A largely helical surface that mixes nonpolar and charged side chains poses a chemical problem: a binder must shield the former from water without burying the latter unpaired. Here that surface belongs to a DUF2383 domain-containing protein from Hyphomicrobium, and the binder is a nanobody. All structures and binding outcomes below are computed, and none comes from an assay.

Target: MSVDTSGDYLSRVERAYQGEVYGEALYRGIAEALDDPERAEKWRVLAELEVVIKARMRDLVAKLGGDTAESEVFRQKGVNNVQKYVSLHWTDFMALYSKELVPVIARYGELEQLCAPEDAKTLRFLTEHEVVTKAFCDLELAGQPDISIAPTVALIAAMRAA

Starting nanobody: QVQLVESGGGLAQAGGSLRLSCAASGRTASSYFDAWFRQPPGKEREFVAAGFWSTGRTYYADSVKGRFTISRDNAKNTVYLQMNSLKPEDTAVYYCAAFVYDSSRNYKFAVYWGQGTQVTVSS

Predicted structure:
């Protein structure tokens, strides 16, 4: 059972939107900093995922009457956090990021429960984009780098076709 | 543990059709999405198709788009790959994969693979 508390709902949607501004900056920075060209390309694909979901979240924020300006504070935080991750050994990076995504996925799942039915498709994509990012990390850790990015590629295609 | 069993492979003529099945058995959480991969002779495993069942979306590699269709029968816990207009280049071992996570275990993500089924397309 979801409870619609419209002021709280809009502010959570706006924060999720700014999370995509942060994520795009972070993932592009990671891709630029990595030495391994295959790993760098995977992070470019993850950055593309952030761009696609950001556009959908921007439309939702606009629909709800919120502020669609991209926050320079969030973007700069993304840029500033690149070294936190790229300074780690790859497996430590994958393990850390996978763990950090768990509470994010849970929060977006809660947001889905609060939403009006007409918003559900976009918010389901919001949850799914974090799940496929976690899947990337988990598959890399499981020694399956040849398929680690496949869920992300599939979700990008799905969002563009809808 | 999830066990996946592929079936429906075999020999086909160019232009023909085959339907692959991937049946899941054992007590498992529902898969988040399912995919088909293939390994052509002497090549690395490559993506073929995927279905995200929470949204009902399906995705295809460019080489198979318009010819192959992934689907799922929830009652039978079985995923299908309908392969039409087969080409010799479709010759490969086909693997199904189930991508599962368990929200009660911090969204631990796991992949289960079938053992593969051979598809051979003659010219």
């Amino acid at each position: 059972m979801s409870v619609d508390t419209s002021g709280d709902y809009l502010s959570r949607v706006e924060r999720a939107y700014q999370g995509e501004v942060y994520g795009e900056a972070l993932y592009r920075g990671i891709a630029e900093a990595l030495d391994d060209p295959e790993r760098a390309e995977k992070w470019r694909v993850l950055a593309e995922l952030e761009v696609v979901i950001k556009a959908r979240m921007r439309d939702l924020v606009a629909k709800l009457g919120g502020d669609t300006a991209e926050s320079e504070v969030f973007r700069q935080k993304g840029v500033n956090n690149v070294q936190k991750y790229v300074s780690l050994h790859w497996t430590d990076f994958m393990a850390l990021y996978s763990k950090e995504l768990v509470p994010v996925i849970a929060r977006y799942g809660e947001l889905e429960q609060l939403c009006a039915p007409e918003d559900a498709k976009t918010l389901r994509f919001l949850t799914e984009h974090e799940v496929v990012t976690k899947a990337f990390c988990d598959l890399e850790l499981a020694g399956q780098p040849d398929i680690s990015i496949a869920p992300t590629v599939a979700l990008i295609a799905a969002m563009r076709a809808a | 543990q999830v066990q996946l069993v592929e079936s429906g492979g075999g020999l086909a003529q160019a232009g023909g059709s085959l339907r692959l099945s991937c049946a899941a058995s054992g007590r498992t959480a529902s898969s988040y999405f399912d995919a088909w991969f293939r390994q052509p002779p002497g090549k690395e495993r490559e993506f073929v198709a995927a279905g995200f069942w929470s949204t009902g979306r399906t995705y295809y590699a460019d080489s198979v788009k318009g010819r192959f269709t992934i689907s799922r029968d929830n009652a039978k816990n079985t995923v299908y790959l309908q392969m039409n207009s087969l080409k010799p280049e479709d010759t490969a071992v086909y693997y199904c994969a189930a991508f599962v996570y368990d929200s009660s275990r911090n969204y631990k993500f796991a992949v289960y693979w079938g053992q593969g089924t051979q598809v051979t397309v003659s010219s």

Numbering is sequential along each chain rather than by an antibody scheme. Replacements are always in the nanobody and are made on the incumbent, the best design so far.

## Variant 1

S54R in CDR2 joins Y101L and V111A in CDR3. The starting nanobody has no reliable pose, so the old contacts are unknown. The variant is predicted to bind more tightly and becomes the incumbent. Arg54 forms salt bridges with target Glu112 and Glu128, plausibly anchoring the complex. Ala111 packs against target Ile147 and hydrogen-bonds through the backbone to Gln144, while Leu101 finds no stable partner.

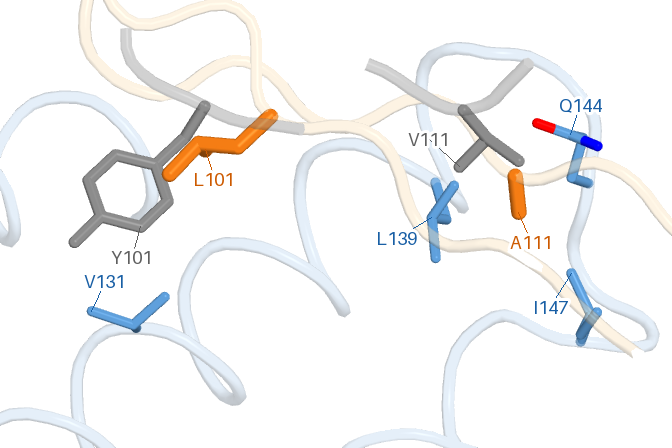
V111A and Y101L near target Val131, Gln144 and Ile147, with old side chains gray, new ones orange and target residues blue. Dashes in these pictures mark polar contacts in a single prediction; the text counts only contacts that most of the models share.

## Variant 2

Y32H in CDR1 changes a contact with target Val131. In CDR2, R54E replaces the salt-bridging arginine, and Y59M a ring resting on target Ala158. For predicted binding, the set is severely detrimental. No credible pose remains. Repulsion between Glu54 and the target glutamates is one likely contributor.

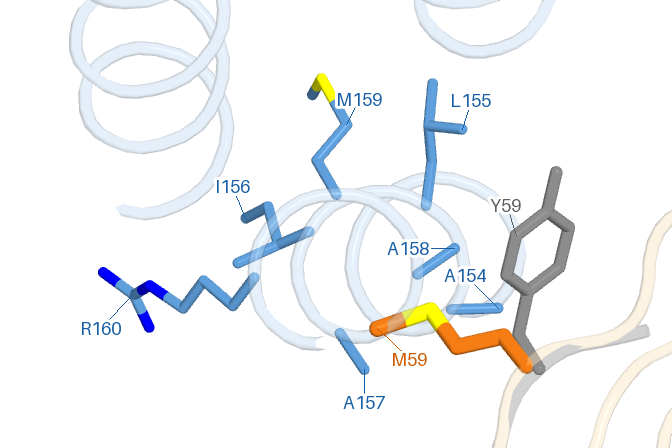
Y59M near target Ala154, Ala157 and Ala158, overlaid on the earlier pose.

## Variant 3

R54K alters the partner of target Glu112 and Glu128, K108F a residue grazing target Lys134 and Asp138, and A111E the contact with Gln144 and Ile147. Together they are predicted to reduce affinity sharply. The pose becomes uncertain. Lysine may bridge two carboxylates less well than arginine, or Glu111 may suit its nonpolar neighbor poorly.

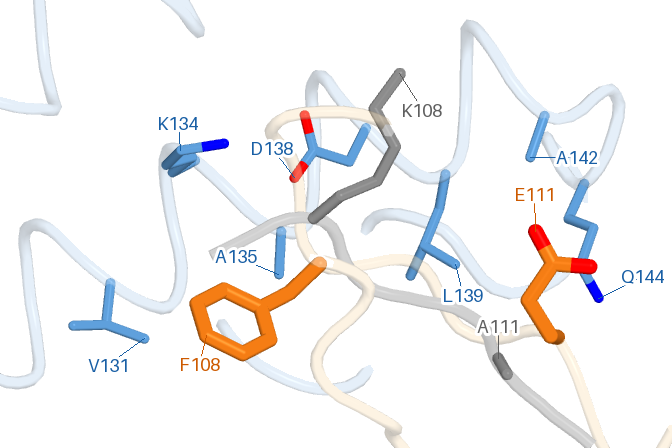
A111E and K108F near target Lys134, Asp138 and Gln144, overlaid on the earlier pose.

## Variant 4

A29S changes a CDR1 residue without lasting target contacts, and N106G one with a backbone hydrogen bond to target Lys134. Computed affinity stands above the incumbent's, and both are kept. Ser29 also lacks a partner and Gly106 only brushes Lys134, so the contacts do not explain the gain.

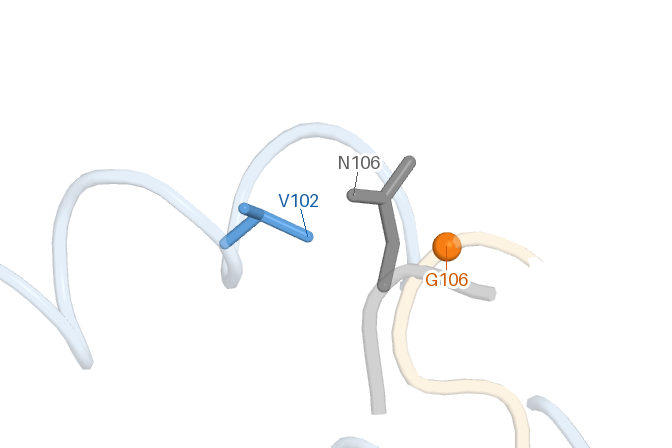
N106G near target Val102.

## Variant 5

Y107F and F109W alter two CDR3 rings. Tyr107 packs against target Lys134 and shares a backbone hydrogen bond with it; Phe109 does likewise with Asp138 and also covers Val131 and Ala135. The modelled complex binds far less tightly. No dependable pose is found, perhaps because tryptophan is too bulky, although the lost hydroxyl may also matter.

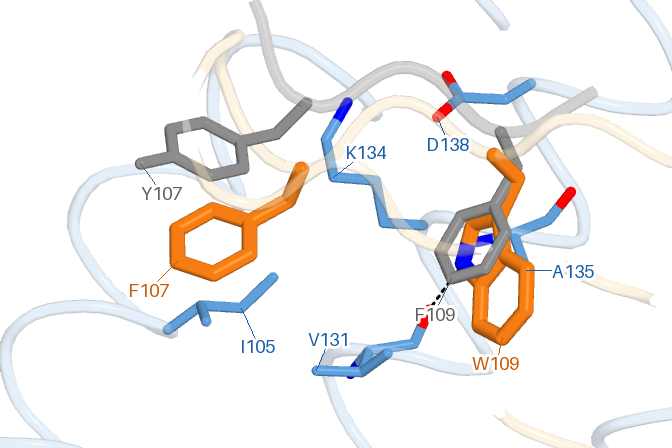
F109W and Y107F near target Val131, Lys134, Ala135 and Asp138.

## Variant 6

Y107D removes the ring lying on target Lys134, and K108R changes a residue that skims Lys134 and Asp138. The pair is predicted to be beneficial and is carried forward. Asp107 retains the backbone bond to Lys134, and Arg108 packs against Asp138. Both charges complement their neighbors, which may help, though neither forms a salt bridge.

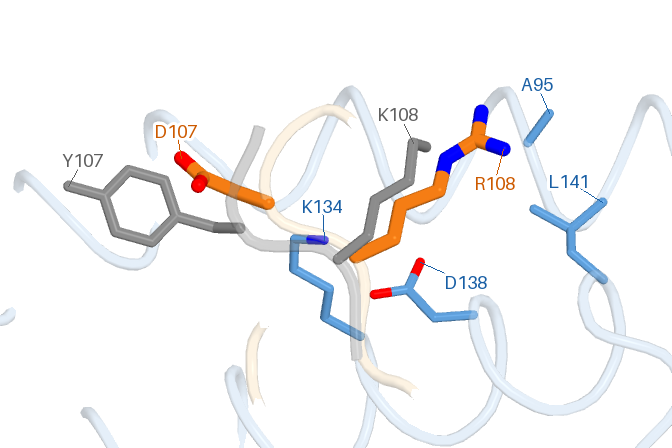
K108R and Y107D near target Lys134 and Asp138.

## Variant 7

Y32F changes the ring on target Val131, F109V the ring spanning Val131, Ala135 and Asp138, and A110T a residue marginally touching Leu139 and Gln144. They are predicted to enhance affinity, and all are retained. Phe32 stays on Val131, Val109 keeps the Ala135 and Asp138 contacts, and Thr110 has no steady partner. Nanobody Trp113 takes over from Ala111 in hydrogen-bonding to Gln144, and Thr55 shifts from target Glu128 to Phe125. The benefit may lie in this resettling.

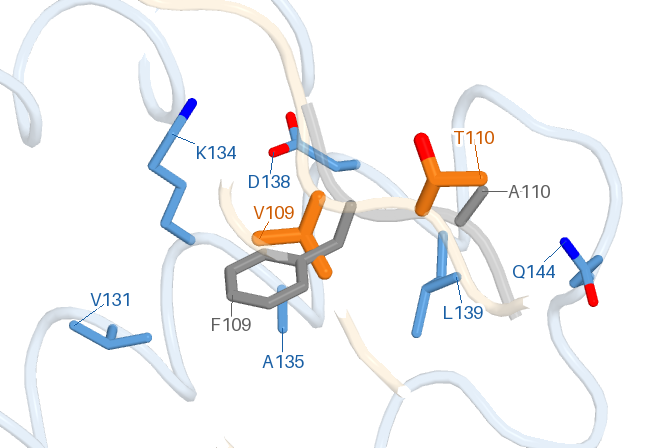
F109V and A110T near target Ala135, Asp138, Leu139 and Gln144.

## Variant 8

F32M replaces the ring on target Val131, and F52L a CDR2 ring touching target Glu128, Val132, Pro151, Ala154 and Leu155. Expected affinity falls far below the incumbent's. The pose is no longer trustworthy. Leucine probably cannot span so broad a patch, but Met32 may share responsibility.

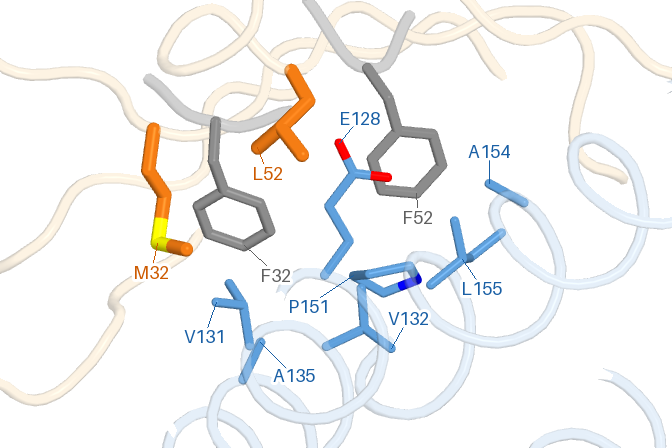
F52L and F32M near target Val131, Val132, Pro151 and Leu155.

## Variant 9

D107Y restores tyrosine where aspartate now only grazes target Lys134. The complex is predicted to bind more tightly, giving a new incumbent. Tyr107 packs against target Val102, Ile105, Ala106 and Lys134. It and nanobody Gly106 make backbone hydrogen bonds to Lys134, while Arg108 loses its packing on Asp138. The ring now reaches a nonpolar patch that it missed before variant 6, which likely explains its value in this setting.

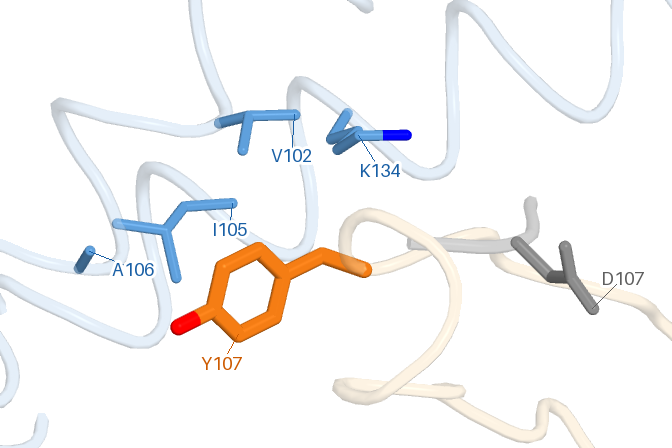
D107Y near target Val102, Ile105, Ala106 and Lys134, with the old binder overlaid on the new pose.

## Variant 10

F33Y adds a hydroxyl to a CDR1 ring on target Ala150, Pro151 and Ala154. V109N changes the residue that packs on target Ala135 and makes a backbone bond to Asp138. For modelled binding, the pair is strongly detrimental. No convincing pose survives, possibly because polar groups now face nonpolar surface.

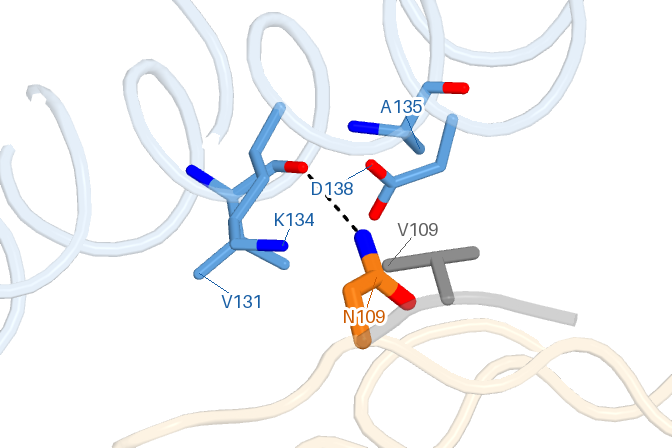
V109N near target Ala135 and Asp138.

## Variant 11

R57H replaces a CDR2 arginine that touches target Phe125, Ala158 and Ala162 and lies near the like-charged Lys121. F99L shrinks a CDR3 residue on target Leu139, Ile147 and Pro151. The pair is predicted to improve affinity and is adopted. His57 keeps only Ala158, Leu99 keeps all three partners, and Arg54 regains a salt bridge to Glu128 that had lapsed. Relief of charge repulsion may contribute.

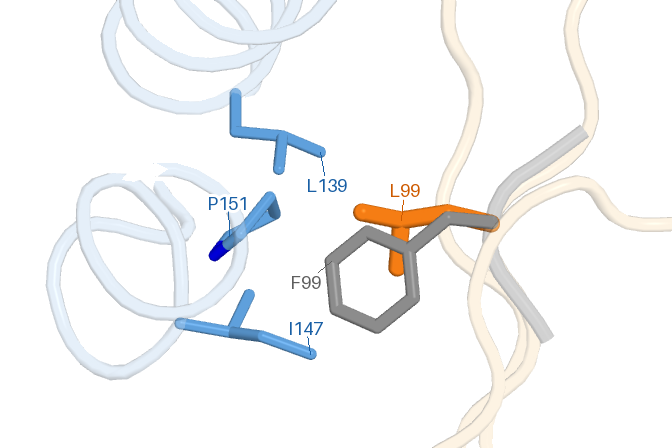
F99L near target Leu139, Ile147 and Pro151.

## Variant 12

F33L alone replaces the ring on target Ala150, Pro151 and Ala154. Predicted affinity stands far below the incumbent's. Leu33 reaches only Pro151, and nanobody Phe52 and Tyr107 each lose a contact. A flat ring appears necessary to cover these small residues.

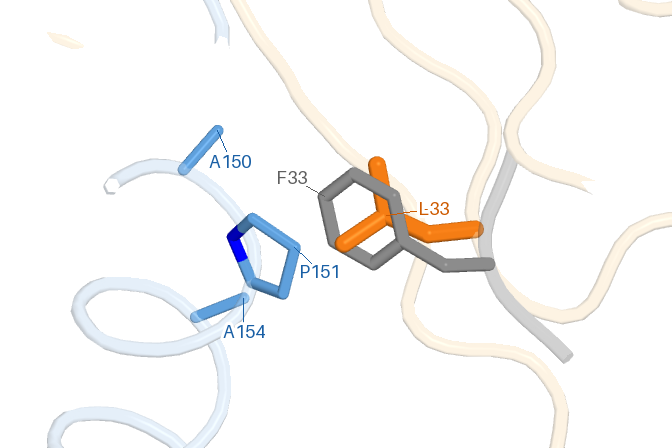
F33L near target Ala150, Pro151 and Ala154.

## Variant 13

F33M changes the same ring, and V109T puts a hydroxyl on the residue facing target Ala135 and Asp138. The computed complex binds much less tightly. Met33 misses Ala154, whereas Thr109 keeps valine's contacts and adds target Leu139. Given F33L, the missing ring is the likelier cause.

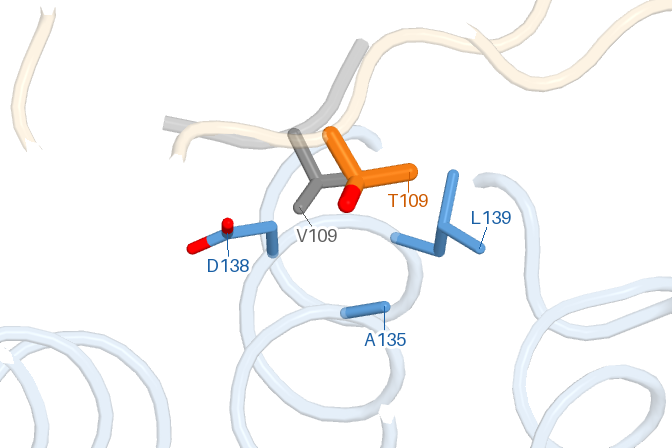
V109T near target Ala135, Asp138 and Leu139.

## Variant 14

Y107V removes the ring on target Val102, Ile105, Ala106 and Lys134, and V109N again changes the contact with Ala135 and Asp138. The combination is predicted to be detrimental. Val107 keeps only its backbone bond, and that lost packing probably outweighs an added hydrogen bond from Asn109 to Asp138. Because a pose persists with Asn109, F33Y becomes the stronger suspect in variant 10.

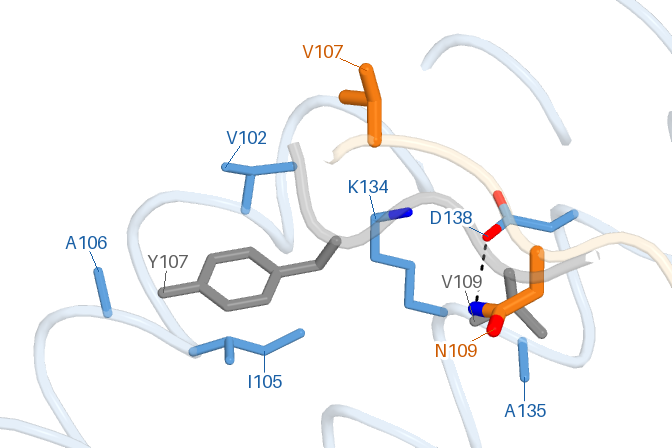
Y107V and V109N near target Val102, Ile105, Lys134 and Asp138.

## Variant 15

R54D reverses the charge that pairs with target Glu112 and Glu128 and lies beside Arg124. H57S shortens the residue on target Ala158. They are predicted to reduce affinity greatly. Ser57 still touches Ala158, while Asp54 pairs with Arg124 but sits close to the like-charged Glu128. One new salt bridge apparently cannot replace two.

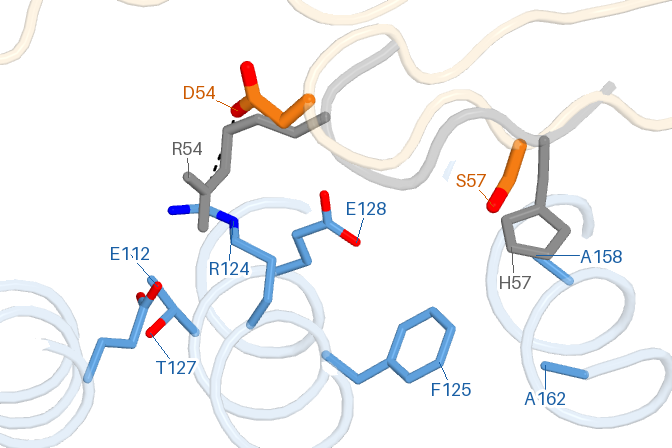
R54D and H57S near target Glu112, Arg124, Glu128 and Ala158.

## Variant 16

H57D changes the contact with target Ala158, Y107W enlarges the ring on target Val102, Ile105, Ala106 and Lys134, and R108H alters a glancing contact with Lys134 and Asp138. Modelled affinity stands below the incumbent's. Asp57 gains a salt bridge to target Lys121, but Trp107 misses Ala106, and nanobody Phe33, Phe52 and Leu99 each lose a contact. These packing losses may outweigh the ion pair.

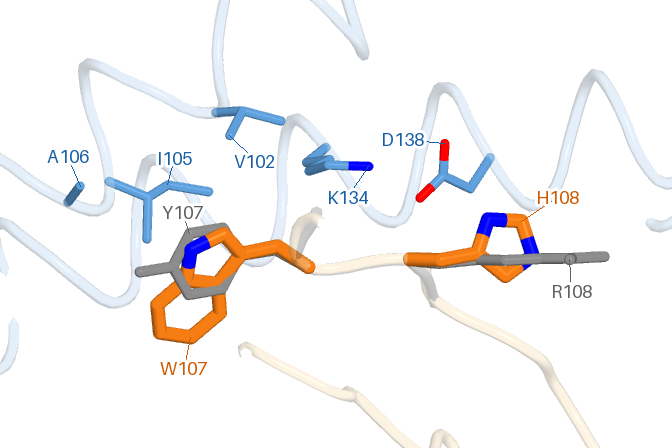
Y107W and R108H near target Val102, Ile105, Ala106, Lys134 and Asp138.

## What the predictions favor

The best design is variant 11, which has a confidently modelled interface and is predicted to bind far better than the start.

Final nanobody: QVQLVESGGGLAQAGGSLRLSCAASGRTSSSFFDAWFRQPPGKEREFVAAGFWRTGHTYYADSVKGRFTISRDNAKNTVYLQMNSLKPEDTAVYYCAALVLDSSRGYRVTAYWGQGTQVTVSS

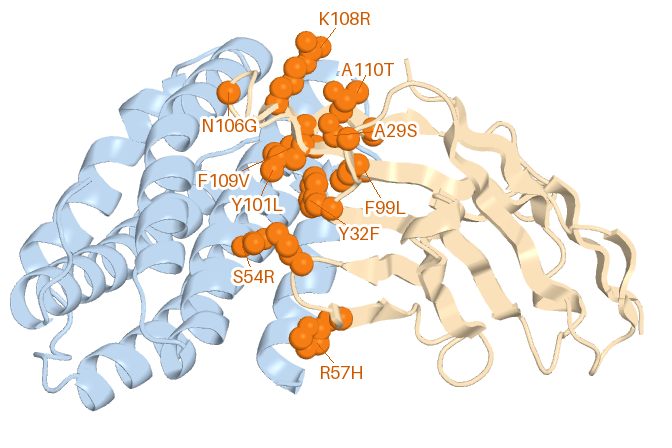
The final complex, with the target pale blue, the nanobody pale orange and side chains that differ from the start as orange spheres.

The predictions favor broad nonpolar packing with one well-placed positive charge. The best-supported choices, each tested alone, are nanobody Phe33 over target Ala150, Pro151 and Ala154, and Tyr107 over target Val102, Ile105, Ala106 and Lys134. Evidence from combined replacements supports Arg54 against target Glu112 and Glu128, Phe32 on Val131, Phe52 on Val132 and Leu155, and Tyr59 along Val153, Ala154 and Ala157.

Smaller hydrophobic side chains suffice at nanobody positions 99, facing target Leu139, Ile147 and Pro151, and 109, facing Ala135. Histidine serves at 57. Backbone hydrogen bonds from CDR3 to target Lys134 and Asp138 hold that loop, and framework Phe37 and Trp113 cover target Ile147.

The predictions argue against acidic residues at 54, aliphatic residues in place of the rings at 33 and 107, and trading packing for a single new polar bond. Less certainly, they also disfavor tyrosine at 33, leucine at 52 and tryptophan at 109.